A binder to this site on bacterial heat shock protein 15 faces two kinds of chemistry side by side. Isoleucines and leucines offer a nonpolar surface, which water gives up readily, while a nearby loop carries acidic groups, which are costly to strip of water without a polar partner. The binder here is a nanobody, numbered sequentially along its chain. All structures and binding outcomes below are computed, not measured.

Target: MSTSEITDDNETRIDKWLWAARFFKTRSLAAAAVKGGKVRVNGDRAKPSRLVKILDQLYIKRGDFSFDISIIAIAEKRVSARQAKLLYTETDKSIRQREKLTETIRIERKAAAQYGGRPDKQGRRNLMKLQGKV

Starting nanobody, the first baseline: QVQLVESGGGLVQVGGSLRLSCVVSGSISRVYIMGWYRQAPGKRREMVADIFGNGFIRYAGSVKGRFTISRDNAKKTSYLQMNNVKPEDTGVYYCRLISNGLYWGQGTQVTVSS

The first mutant is Y32N+G101E. Y32, in the binder's CDR1, rests against target I72 and T89, and G101, in CDR3, grazes target L55. Carrying these mutations, the binder is predicted to interact more weakly than the baseline does. No reliable pose emerges. Losing the ring or placing a charge beside a leucine could each be responsible.

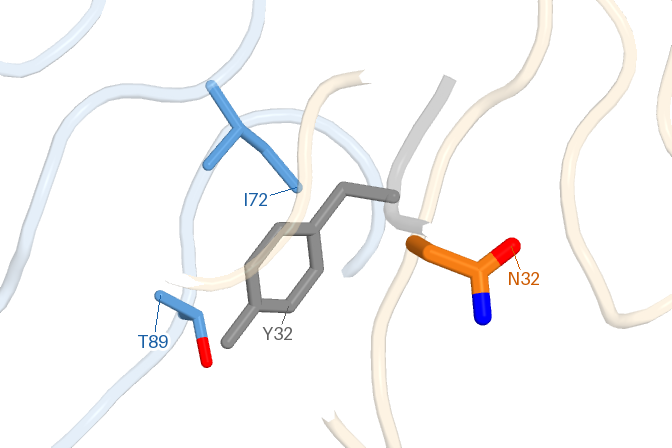
Y32N beside target I72 and T89, with the old side chain gray, the new one orange and target residues blue. Only one of the repeated predictions is pictured each time, with dashes for its possible hydrogen bonds; the discussion ignores those that don't recur across predictions.

Consider Y32T+N54V, which replaces the same tyrosine and a CDR2 asparagine that brushes target L86. Predicted affinity falls far below the baseline. Valine might seem a natural partner for leucine, but the complex cannot be modelled with confidence, and the two effects cannot be separated.

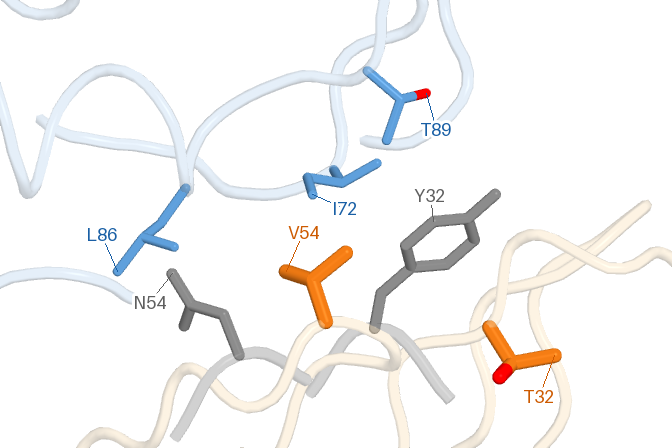
N54V and Y32T with target I72, L86 and T89.

Binder F56, in CDR2, lies against Q83 and L86 of a target helix, and I98, in CDR3, against target I54. F56W+I98R may render the binder less potent than the baseline, by prediction. Its placement is uncertain. The larger ring may not fit, or arginine may bring charge onto a nonpolar surface.

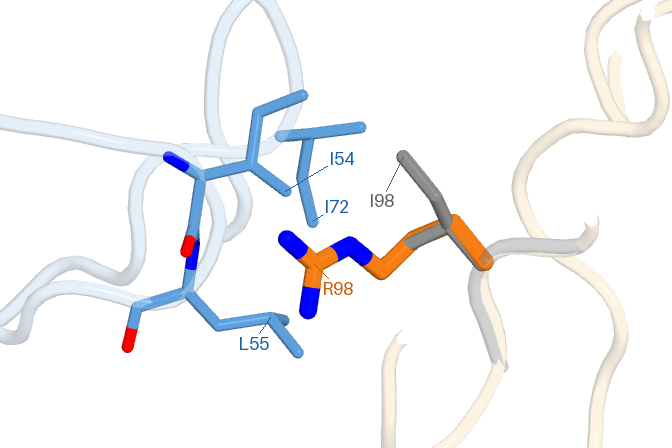
I98R, laid onto the earlier pose, with target I54, L55 and I72.

The binder is next altered by Y32Q+L102N, exchanging the ring on target I72 and T89 and a CDR3 leucine on target I54. Its predicted grip loosens, and no dependable pose is found. Both amides probably cover nonpolar surface less well than the side chains they replace.

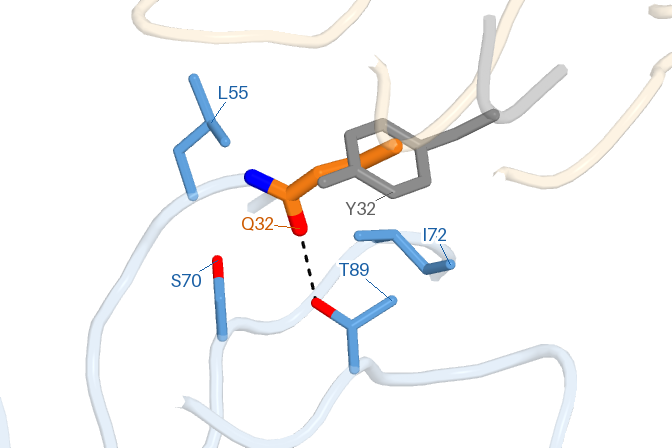
Y32Q with target L55, S70, I72 and T89.

M34T+R96K changes a CDR1 methionine with no steady target contact and a CDR3 arginine that forms a salt bridge with target D8. In our computational screen, the pair is predicted to strengthen binding and becomes the baseline. T34 stays clear of the target, while K96 gives up the bridge and only skims target I54. The contacts do not explain the gain, though they suggest that this bridge is dispensable.

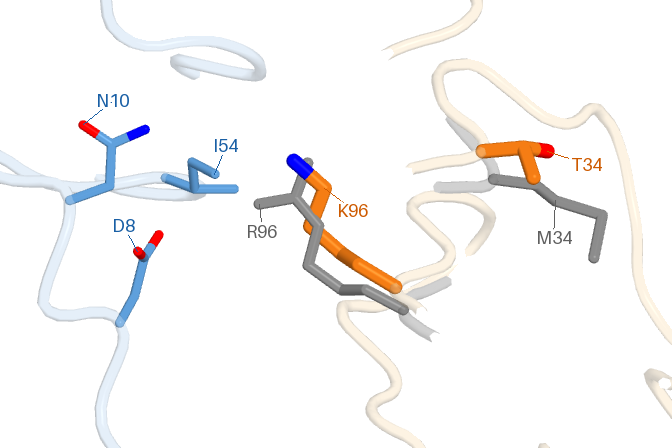
R96K and M34T with target D8, N10 and I54.

In this baseline, binder I33 of CDR1 sits on target I72 and A73, and G101 still grazes target L55. Carrying I33L+G101S, the binder forms a stronger predicted interaction, and both mutations are kept. L33 retains I72 but leaves A73, and S101 touches L55 only lightly. With no added contact, a subtler change in loop shape is one possible cause.

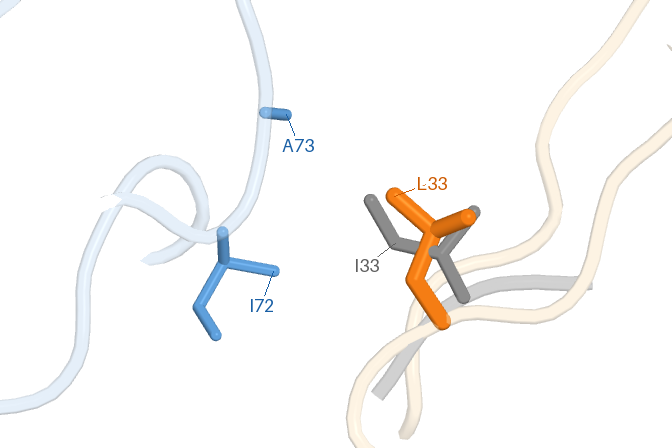
I33L with target I72 and A73.

Consider Y32P+L102F, where the tyrosine covers target I72 and T89 and the leucine now just reaches target I54 and L55. Predicted affinity is about the same, so the baseline stands. P32 keeps I72 without T89, and F102 settles against I54. Proline's nonpolar ring may stand in for tyrosine, or a gain at one position may offset a loss at the other.

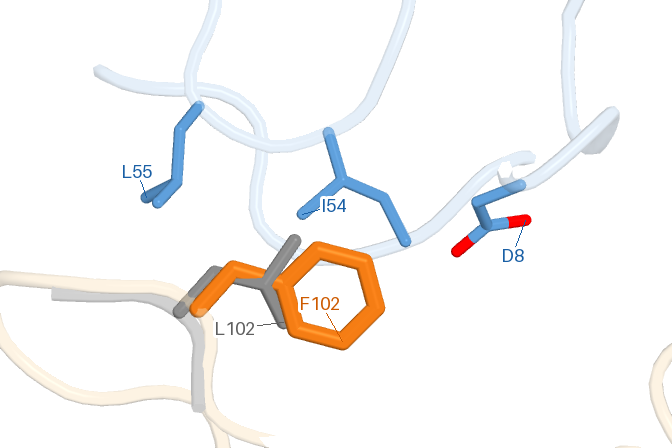
L102F with target D8, I54 and L55.

F56T+R58M changes the CDR2 ring on target Q83 and L86, along with a CDR2 arginine that hydrogen-bonds to the backbone of target I74. The pair may render the binder far less potent, according to the prediction. T56 holds only L86, and M58 merely brushes Q83. Threonine offers less surface and methionine's side chain cannot donate a hydrogen bond, so both losses plausibly contribute.

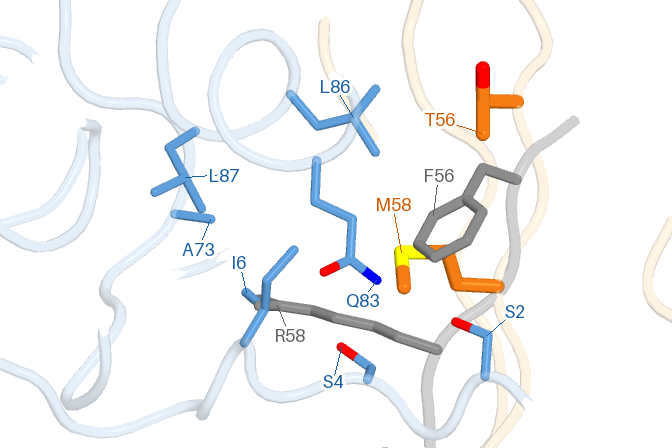
R58M and F56T with target S2, S4, I6, A73, Q83, L86 and L87.

The binder is altered by Y32K+R58Y, replacing the ring on target I72 and T89 and the donor to the target I74 backbone. Its modelled grip loosens greatly, leaving no trustworthy pose. Tyrosine can donate a hydrogen bond, but perhaps not with arginine's reach, and lysine may suit the isoleucine surface poorly.

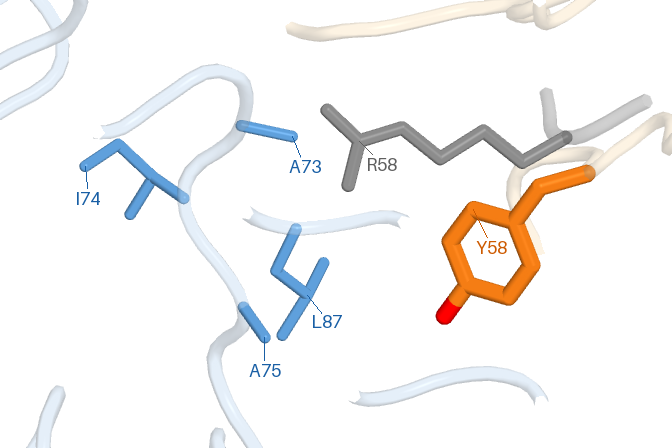
R58Y with target A73, I74, A75 and L87.

Binder S29, in CDR1, has no steady target contact, and K96 skims target I54. S29D+K96R is predicted to leave binding about unchanged and is not adopted. The pose shifts, D29 stays free of the target, and R96 only grazes target D8, N10 and I54. Restoring arginine does not restore the salt bridge, which cautions against crediting lysine alone for the earlier gain.

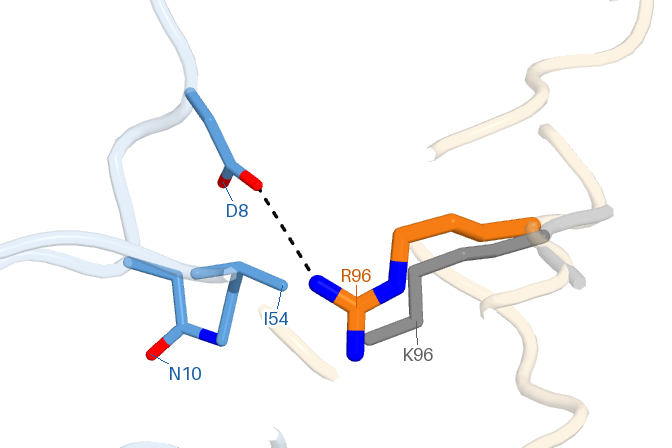
K96R with target D8, N10 and I54.

Y32F+R58E removes the hydroxyl from the ring on target I72 and T89 and reverses the charge of the residue bonded to target I74. Carrying both, the binder is predicted to interact far more weakly than the baseline. No pose is well supported. Glutamate would repel a backbone carbonyl, making it the likelier cause, although Y32F is not cleared.

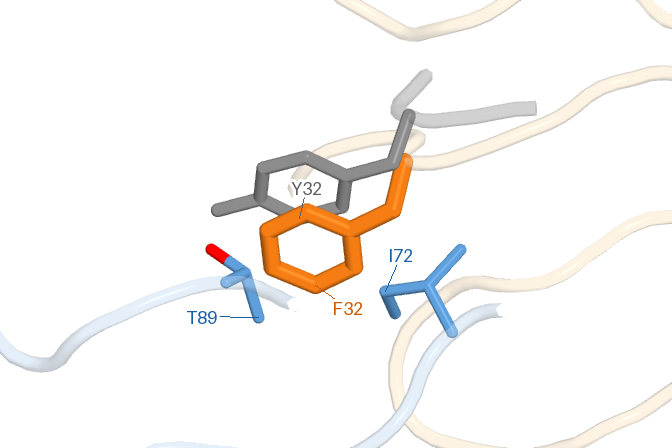
Y32F with target I72 and T89.

Consider F52Y+L102F. Binder F52, in CDR2, nestles against target A73 and L86, while L102 lightly touches target I54 and L55. Predicted affinity drops sharply, and the binder cannot be placed reliably. Because L102F is tolerated alongside Y32P, suspicion falls on F52Y, whose hydroxyl may lack room or a polar partner.

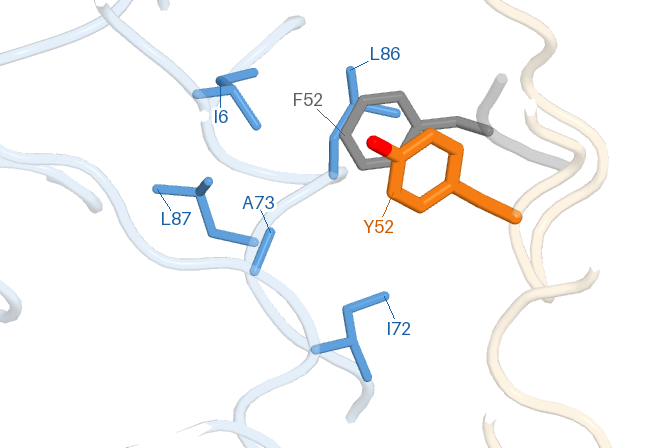
F52Y with target I6, I72, A73, L86 and L87.

F56H+K96D replaces the ring on target Q83 and L86 and the lysine skimming target I54. It may render the binder much less potent in the model, which offers no convincing pose. Histidine is smaller and more polar than phenylalanine, and aspartate could be repelled by target D8.

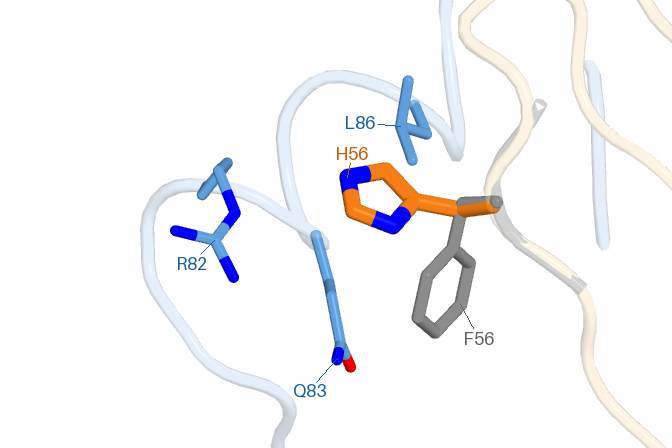
F56H, laid onto the earlier pose, with target R82, Q83 and L86.

The binder is altered by I57T+S101H, at a CDR2 isoleucine without steady target contact and the serine bordering target L55. Its predicted grip tightens, and this mutant becomes the baseline. T57 remains off the target and H101 still only grazes L55, but the binder's framework residue R45 now lies against target D8. The benefit may therefore be indirect, and neither mutation can take sole credit.

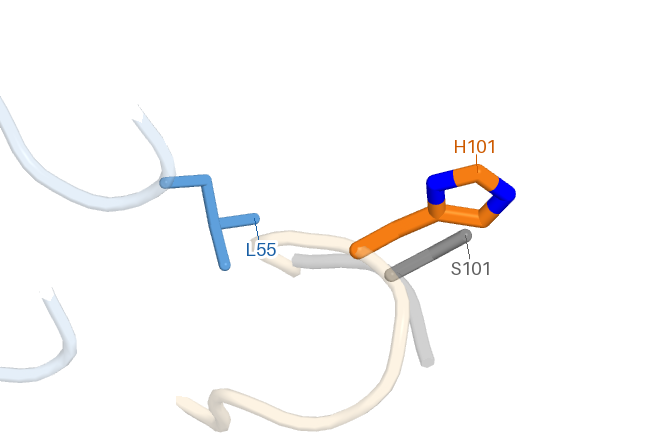
S101H with target L55.

Y32F+F52W changes the binder's rings on target I72 and T89 and on target A73 and L86. The computation predicts much weaker binding than for the baseline, with no credible pose. Tryptophan may crowd the space that phenylalanine fills, as tyrosine might, but the lost hydroxyl at position 32 could also matter.

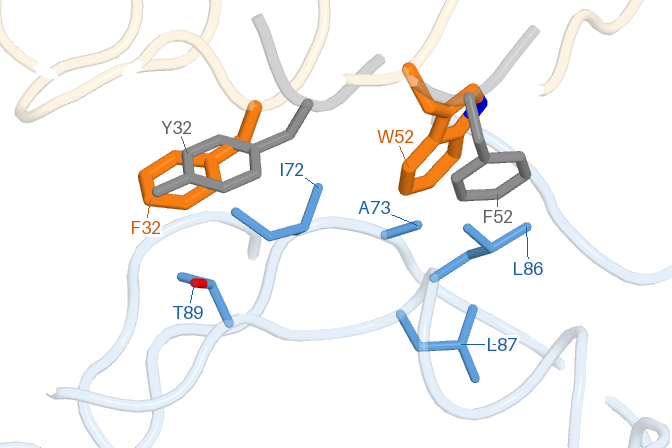
F52W and Y32F with target I72, A73, L86, L87 and T89.

The best design thus carries I33L+M34T+I57T+R96K+G101H. It is predicted to bind far better than the starting nanobody, with moderate confidence in the modelled interface.

Final sequence: QVQLVESGGGLVQVGGSLRLSCVVSGSISRVYLTGWYRQAPGKRREMVADIFGNGFTRYAGSVKGRFTISRDNAKKTSYLQMNNVKPEDTGVYYCKLISNHLYWGQGTQVTVSS

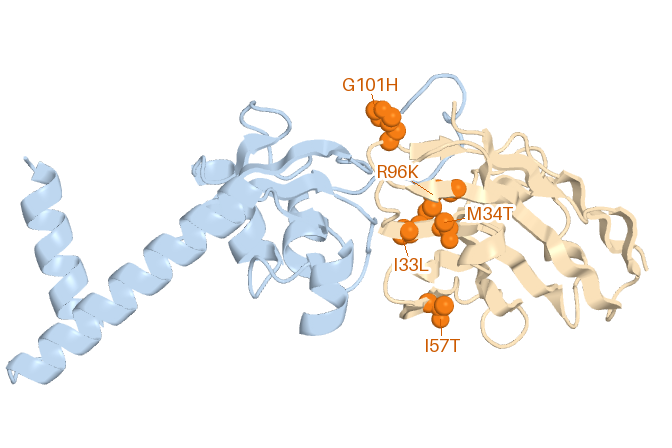
The final complex, target pale blue and binder pale orange, with side chains that differ from the start as orange spheres.

For this target, the predictions favor nonpolar packing bordered by specific polar contacts. Binder F52 covers target A73 and L86, and F56 covers Q83 and L86, with binder N54 also against L86. Binder Y32 and L33 meet target I72, the tyrosine reaching T89 as well, while I98 spans target I54, L55 and I72. Among the polar groups, binder R58 donates a hydrogen bond to the target I74 backbone, and the framework engages the acidic loop, with R45 forming a salt bridge to D8 and Y37 a hydrogen bond to N10.

The predictions favor keeping phenylalanine at binder positions 52 and 56, arginine at 58 and an aliphatic side chain at 98. Position 32 appears to suit tyrosine, with proline tolerated in one pairing, and position 96 accepts either lysine or arginine. They disfavor larger or more polar replacements for the two phenylalanines, loss of the donor at 58, polar chains in place of the ring at 32, and acids at 96 or 101, though each of these is inferred from paired mutations. The predicted gains come from mutations at the margins of the interface or outside it, with the central aromatic rings and R58 left in place.